Researcher: The target is a DNA-binding MarR family transcriptional regulator from Hyphomicrobiales, possibly one domain of it: MENSDKPTLPFQSKAEWPFYWITRVSARYTFEMDRLLKQQGLDVSRWRVLSSLREHGNLSVSEIAEFCILKLNTTTKIVQRMAAEGLVKTRVSPSDARVTEVSLTEAGAEAGLKAAKTASRVFERTFTDISEDDLRRVNQVLEEIFERLA

The starting minibinder is: GFDFDFDNMDPYEIAKIALEAYLNGDKELLQYILKNAGGIEEFILFVVSLDGYSEEDKFDFIEYLLFYF

Predicted starting complex, target first:
């Protein structure tokens, strides 16, 4: 009866666990991006904010927090710092005084574009010898896993 | 006990204190910070950017954070 419970884990080593590699790939990518972004006067937290604004246009601080997967208080501090650095502007929403709207400055848009080009170069180098079919298959599997964990 | 005002602290400073607690083996302080200061994704984001620490130490801590769940 206990024979069906004999293996307590589906794999014998960490390297056979997909989550082991997902975690390590994510961390290494984040380190590489931060290192390159530091050469541009940015870091990964600023890059997440710039990327959200580039993709979605003007956003409230709370919308940025949702997209960046950060607490509102943390996001407020990052946005305030970026505003002091001239990368973003803030204003009280004309339609709701409780809402702070955030937009890119010209400098912020330029920084965001430069960071996006850096990310594209990292992607190209990382996936150079990985076929389009393999990349599509990886994305399909990862997306399915993501949905099953919800 | 510990007396941190995390809501008013710089997130880079919180990450620094957490990394140093990890490296010094201060498990009690580290667990307090992890329970009270923010999500693991936030710690990873700010730890990566810390100056003055080796990439190996930061990576080791980030692996710990992701396994802590």

Modeller: Every structure here is computed rather than measured, and each change in binding is a prediction from the variant's modelled interface.

Researcher: The first round gives the binder alanine in place of Pro11, asparagine in place of Gly38 and leucine in place of Val48. On the target, Pro11 rests on Thr74, Gly38 grazes Lys71, and Val48 sits against Thr30, Phe31 and Asp34. What happens?

Modeller: The trio is predicted to diminish binding sharply, so the starting design remains the reference, meaning the best so far. No reliable bound arrangement emerges. Leucine may crowd the target's helix, but any of the mutations could be responsible.

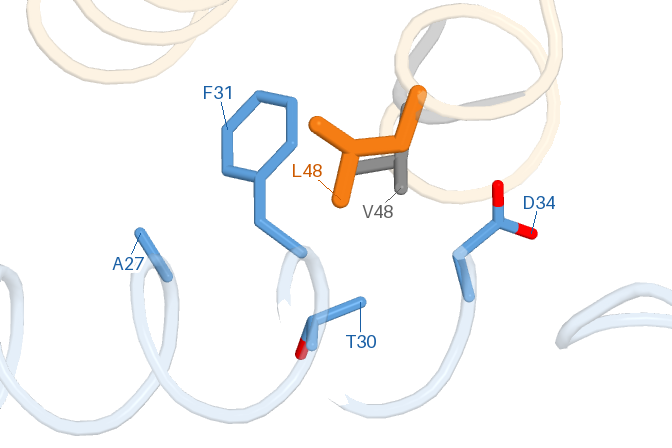
Leucine in place of Val48, overlaid on the earlier pose near the target's Thr30, Phe31 and Asp34, with the old side chain gray, the new one orange and target residues blue. Only one of the repeated predictions is pictured each time, with dashes for its possible hydrogen bonds; the discussion ignores those that don't recur across predictions.

Researcher: What about isoleucine in place of Glu42? The glutamate lies against the target's Leu70, Lys71 and Thr74, hydrogen bonding to Thr74 and the Lys71 backbone.

Modeller: That is predicted to diminish binding. Isoleucine only brushes those residues, and the binder's Ala37 also loses its backbone hydrogen bond to Lys71. A hydrocarbon side chain cannot replace the glutamate's hydrogen bonds, which probably contributes.

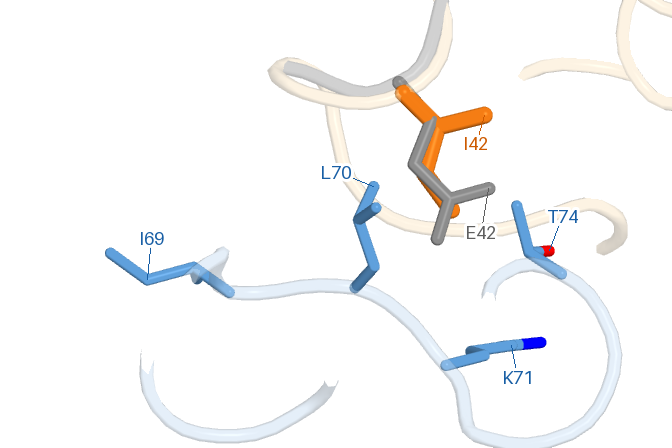
Isoleucine in place of Glu42, beside the target's Leu70, Lys71 and Thr74.

Researcher: Suppose we put tyrosine in place of that same Glu42, with serine in place of Val48, which leans on the target's Thr30, Phe31 and Asp34.

Modeller: Predicted binding is about unchanged, and the reference stays. Tyrosine makes only glancing contact, while serine keeps valine's partners. Elsewhere, the binder's Ile44 settles against the target's Ala27 and Thr30, and its Glu63 pairs with Lys14. These gains may offset the lost hydrogen bonds, so Glu42 looks useful but not indispensable.

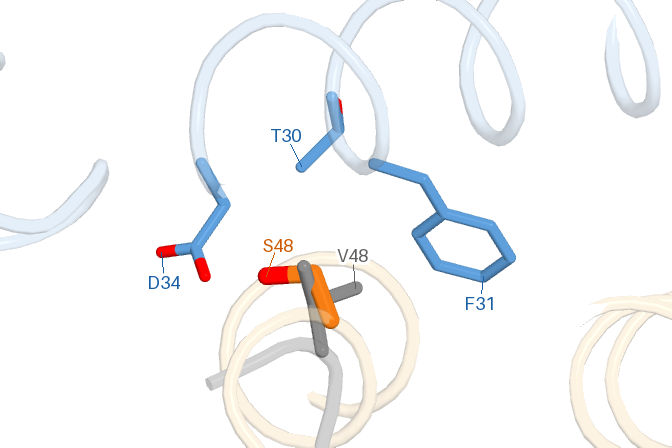
Serine in place of Val48, beside the target's Thr30, Phe31 and Asp34.

Researcher: And arginine in place of Lys58, which lies on the target's Phe31?

Modeller: The prediction hardly moves, so lysine stays. Arginine rests on the same ring, presumably because both offer a long, positively charged side chain.

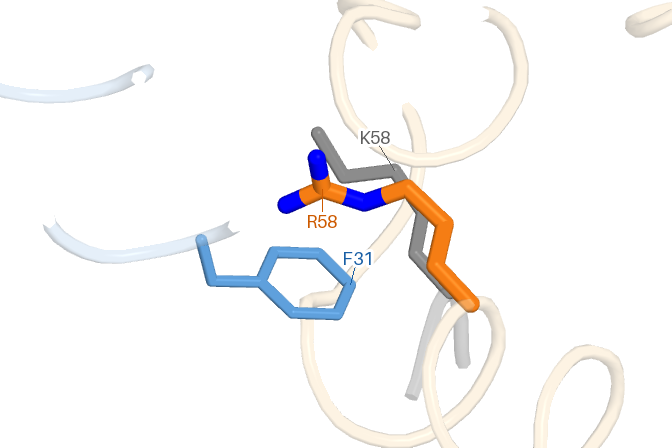
Arginine in place of Lys58, beside the target's Phe31.

Researcher: Next come isoleucine in place of Leu45, aspartate in place of Glu63 and glutamate in place of Phe67. On the target, Leu45 touches Val44, Ser45, Arg48 and Leu70, and Glu63 forms a salt bridge with Arg24. Phe67 has no lasting contact.

Modeller: Together they are predicted to boost binding, and this becomes the reference. Glu67 forms salt bridges with the target's Lys14 and Arg24, as the shorter Asp63 nearly lets go of Arg24. Ile45 keeps its neighbours except Leu70, and the binder's Glu41 now pairs with the target's Arg48. An acid reaching that basic patch is an appealing explanation, though no mutation is isolated.

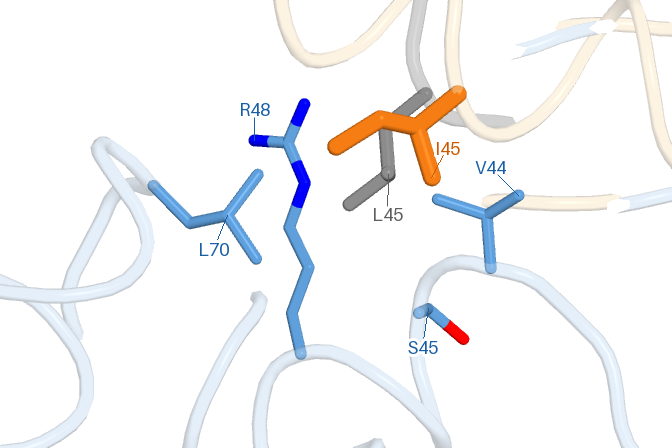
Isoleucine in place of Leu45, among the target's Val44, Ser45, Arg48 and Leu70.

Researcher: How about alanine in place of Pro11 and glutamine in place of Glu55? Pro11 now touches the target's Thr74 and Lys77, and Glu55 touches its Phe31.

Modeller: This pair is predicted to diminish binding. Alanine scarcely reaches Thr74, while glutamine stays on Phe31. Losing proline's snug, rigid ring could matter, as could removing a negative charge facing a basic surface.

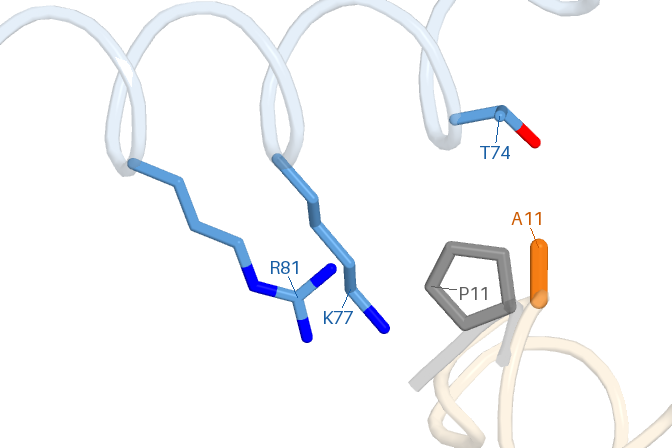
Alanine in place of Pro11, near the target's Thr74, Lys77 and Arg81.

Researcher: Now take arginine in place of Glu42 and leucine in place of Phe46. Glu42 hydrogen bonds to the target's Lys71 backbone and Thr74, and Phe46 nestles against its Ser45, Thr74 and Ile78.

Modeller: The pair is predicted to diminish binding greatly, and the complex cannot be modelled with confidence. Arginine could be repelled by Lys71, and leucine may underfill the space the aromatic ring occupied.

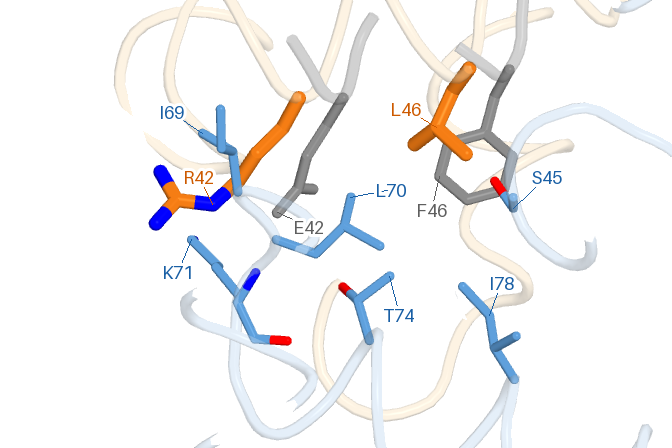
Arginine in place of Glu42 and leucine in place of Phe46, near the target's Ser45, Lys71, Thr74 and Ile78.

Researcher: What of serine in place of Asp10 and aspartate in place of Glu41? Asp10 pairs with the target's Arg81, while Glu41 pairs with its Arg48 and touches Ile69.

Modeller: A large loss of binding is predicted, with no trustworthy pose to inspect. Serine has no charge and aspartate has less reach than glutamate, so both salt bridges may suffer.

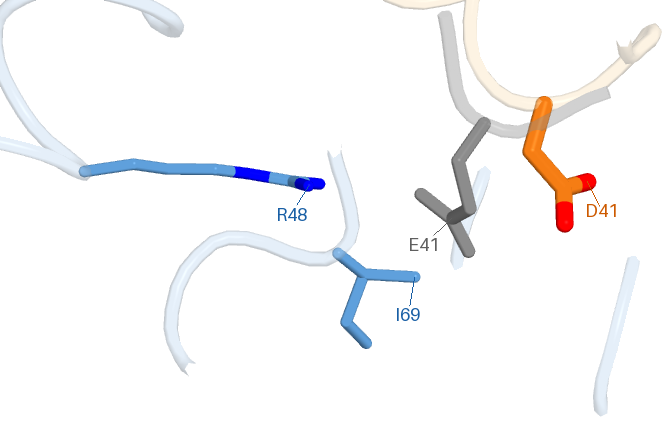
Aspartate in place of Glu41, near the target's Arg48 and Ile69.

Researcher: Then glutamate in place of Ile45, with arginine in place of Ser49? Ile45 touches the target's Val44, Ser45 and Arg48. Ser49 hydrogen bonds to its Asp34 and, through the backbone, Lys38.

Modeller: These are predicted to diminish binding severely, and the binder's placement becomes uncertain. Partly burying a charge at 45 could be costly, and arginine may be too bulky for serine's spot.

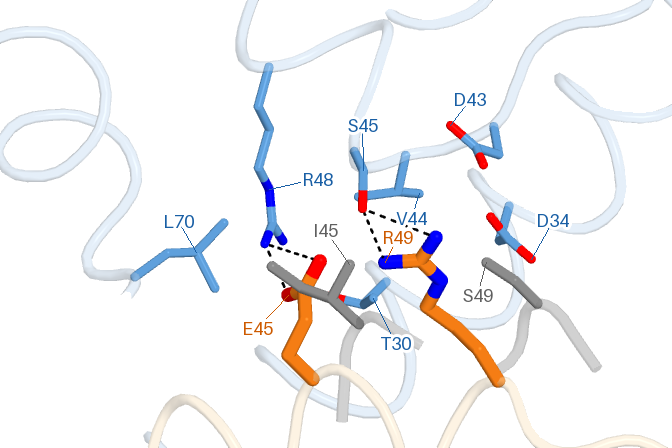
Glutamate in place of Ile45 and arginine in place of Ser49, near the target's Asp34, Asp43, Val44, Ser45 and Arg48.

Researcher: What about threonine alone in place of Ile45, in that same niche by the target's Val44, Ser45 and Arg48?

Modeller: Binding is predicted to hold about steady, and isoleucine stays. Threonine touches Ser45 and hydrogen bonds to Arg48, while the binder's Val48 picks up the target's Val44. The site seems to accept a neutral, branched side chain even when it is polar.

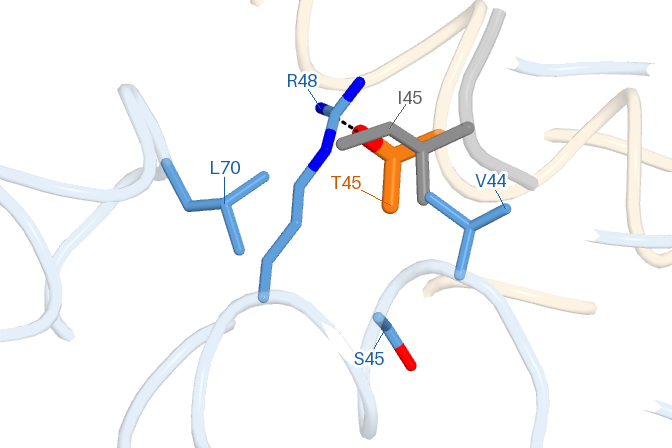
Threonine in place of Ile45, among the target's Val44, Ser45, Arg48 and Leu70.

Researcher: This round has threonine in place of Gly39, a loop residue with no persistent target contact, and aspartate in place of Glu55, on the target's Phe31.

Modeller: The combination is predicted to boost binding and becomes the reference. Thr39 still has no regular partner and Asp55 still lies on Phe31, so the contacts don't explain the gain.

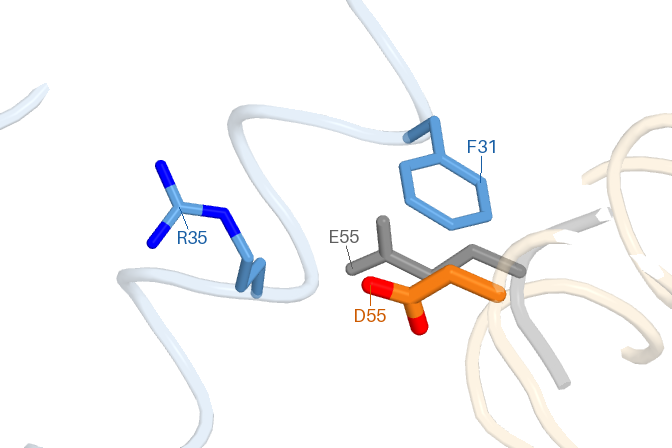
Aspartate in place of Glu55, near the target's Phe31 and Arg35.

Researcher: And leucine in place of Phe59, which currently rests on the target's Arg28 and Phe31?

Modeller: This single mutation is predicted to boost binding, and it is carried forward too. Leucine keeps Phe31 but gives up Arg28, while the binder's Glu41 nestles against the target's Arg48. Perhaps a smaller hydrophobic side chain lets the helices seat more comfortably.

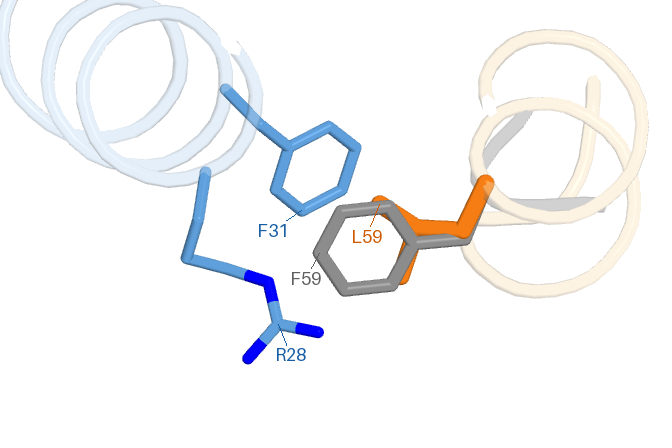
Leucine in place of Phe59, near the target's Arg28 and Phe31.

Researcher: Consider asparagine in place of Asp3, alanine in place of Val48 and isoleucine in place of Leu66. Asp3 has no stable contact. Val48 meets the target's Thr30, Phe31 and Asp34, and Leu66 its Thr23 and Arg24.

Modeller: Predicted binding falls steeply. Asn3 remains unengaged, Ala48 loses Thr30, and Ile66 adds the target's Tyr20. The binder's Asp63 takes over Arg24 from Glu67, and Asp55 leaves Phe31, suggesting that their helix shifts.

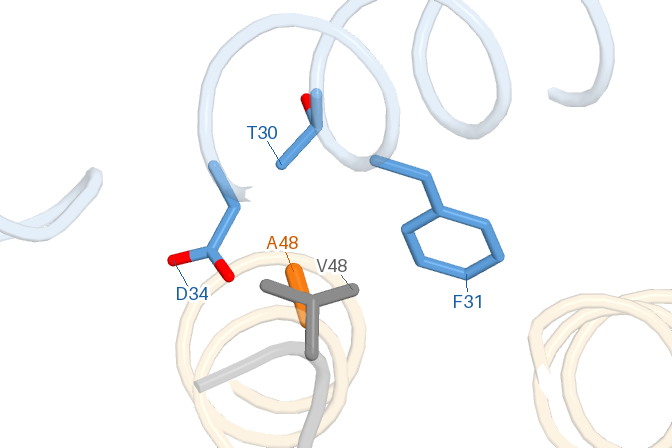
Alanine in place of Val48, beside the target's Thr30, Phe31 and Asp34.

Researcher: What if alanine in place of Val48 and isoleucine in place of Leu66 come instead with phenylalanine in place of Tyr68, which has no steady partner?

Modeller: That too is predicted to diminish binding greatly. Phe68 stays unengaged, Ala48 keeps valine's partners, and Ile66 holds only the target's Thr23. Glu67 and Asp55 lose the same contacts as before, which points to the shared mutations. Since a small serine was tolerated at 48, isoleucine's branching near the backbone is a suspect, though that serine came in a different background.

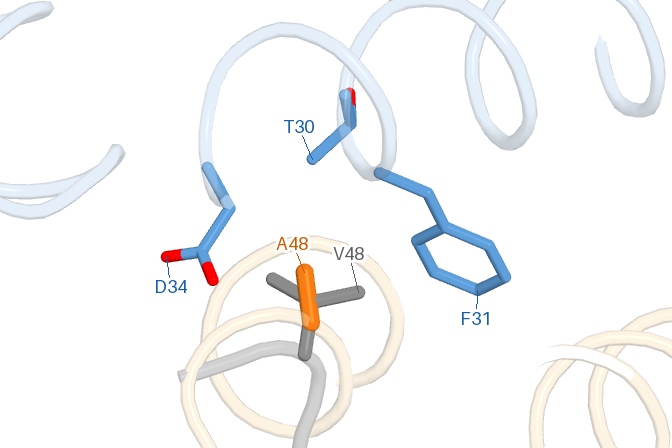
Alanine in place of Val48 in this variant, with the target's Thr30, Phe31 and Asp34.

Researcher: How do aspartate in place of Gly38 and methionine in place of Glu41 fare? Gly38 skims the target's Lys71, and Glu41 lies against its Ile69 and Arg48, pairing with the arginine.

Modeller: They are predicted to diminish binding. Asp38 rests on Lys71, and Met41 on Ile69 and Leu70, but the Arg48 salt bridge is gone, as is the one from the binder's Glu67 to Arg24. The new packing may not repay those losses.

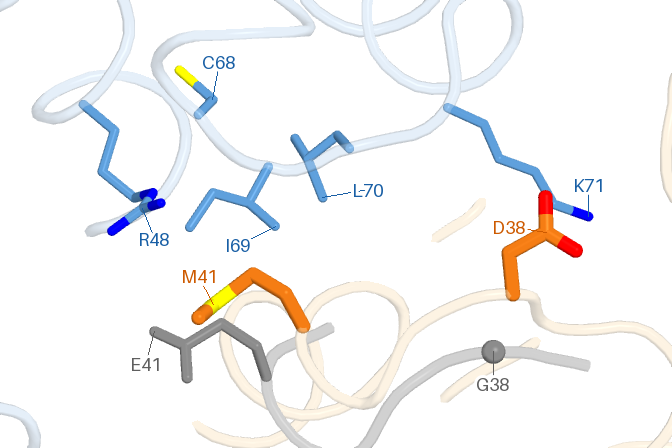
Methionine in place of Glu41 and aspartate in place of Gly38, near the target's Arg48, Ile69, Leu70 and Lys71.

Researcher: And alanine in place of Leu50, threonine in place of Ile62 and arginine in place of Glu67? On the target, Leu50 grazes Lys38, Ile62 brushes Ala27 and Phe31, and Glu67 pairs with Lys14 and Arg24.

Modeller: The set is predicted to diminish binding drastically. Ala50 and Arg67 have no lasting contacts, and Thr62 remains marginal. Reversing the charge facing a basic patch is a likely cause, though the smaller residues could also loosen the binder's core.

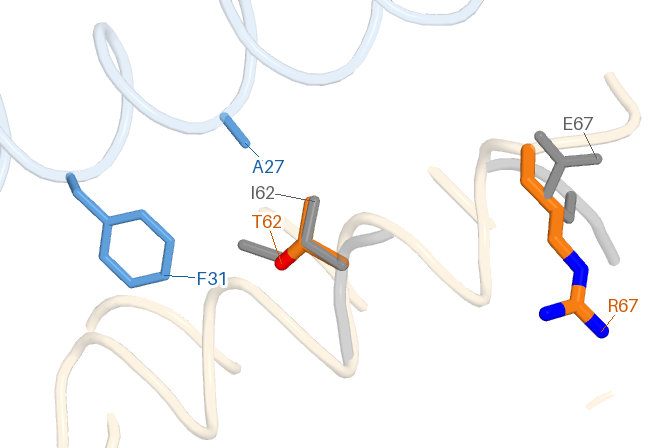
Arginine in place of Glu67 and threonine in place of Ile62, with the old binder overlaid on the new pose and the target's Ala27 and Phe31 drawn.

Researcher: Which design comes out best?

Modeller: The one carrying Thr39, Ile45, Asp55, Leu59, Asp63 and Glu67. It has a confidently modelled interface and is predicted to bind far better than the start: GFDFDFDNMDPYEIAKIALEAYLNGDKELLQYILKNAGTIEEFIIFVVSLDGYSDEDKLDFIDYLLEYF

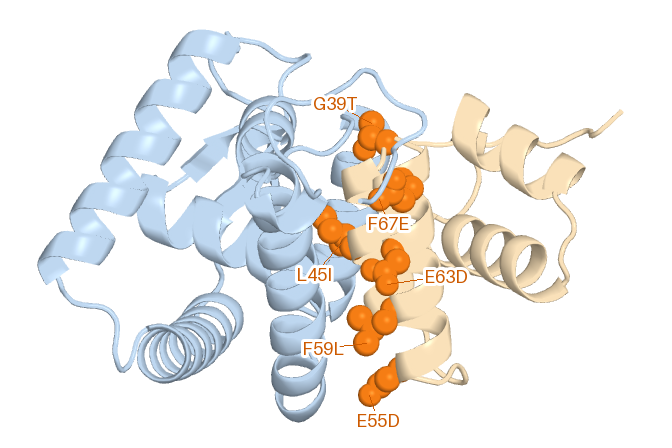
The whole final complex, target pale blue and binder pale orange, with side chains that differ from the start as orange spheres.

Researcher: So what does this target want from a binder?

Modeller: The predictions favor acids facing its basic residues: the binder's Asp10 with Arg81, Glu41 with Arg48, Asp51 with Lys38, Asp55 with Arg35, and Glu67 with Lys14 and Arg24. They favor hydrogen bonds from the binder's Glu42 to Thr74 and the Lys71 backbone. Its Tyr12, never varied, hydrogen bonds to the target's Asp43, Ser45 and Arg46.

For packing, they favor the binder's Pro11 and Phe46 around the target's Thr74, isoleucine or threonine at 45, Val48 and Leu59 against Phe31, and Leu66 against Thr23 and Arg24.

They disfavor isoleucine at binder position 42. On the weaker evidence of combined mutations, they also argue against arginine at 42, 49 or 67, glutamate at 45, shortening or neutralizing Glu41, and pairing alanine at 48 with isoleucine at 66.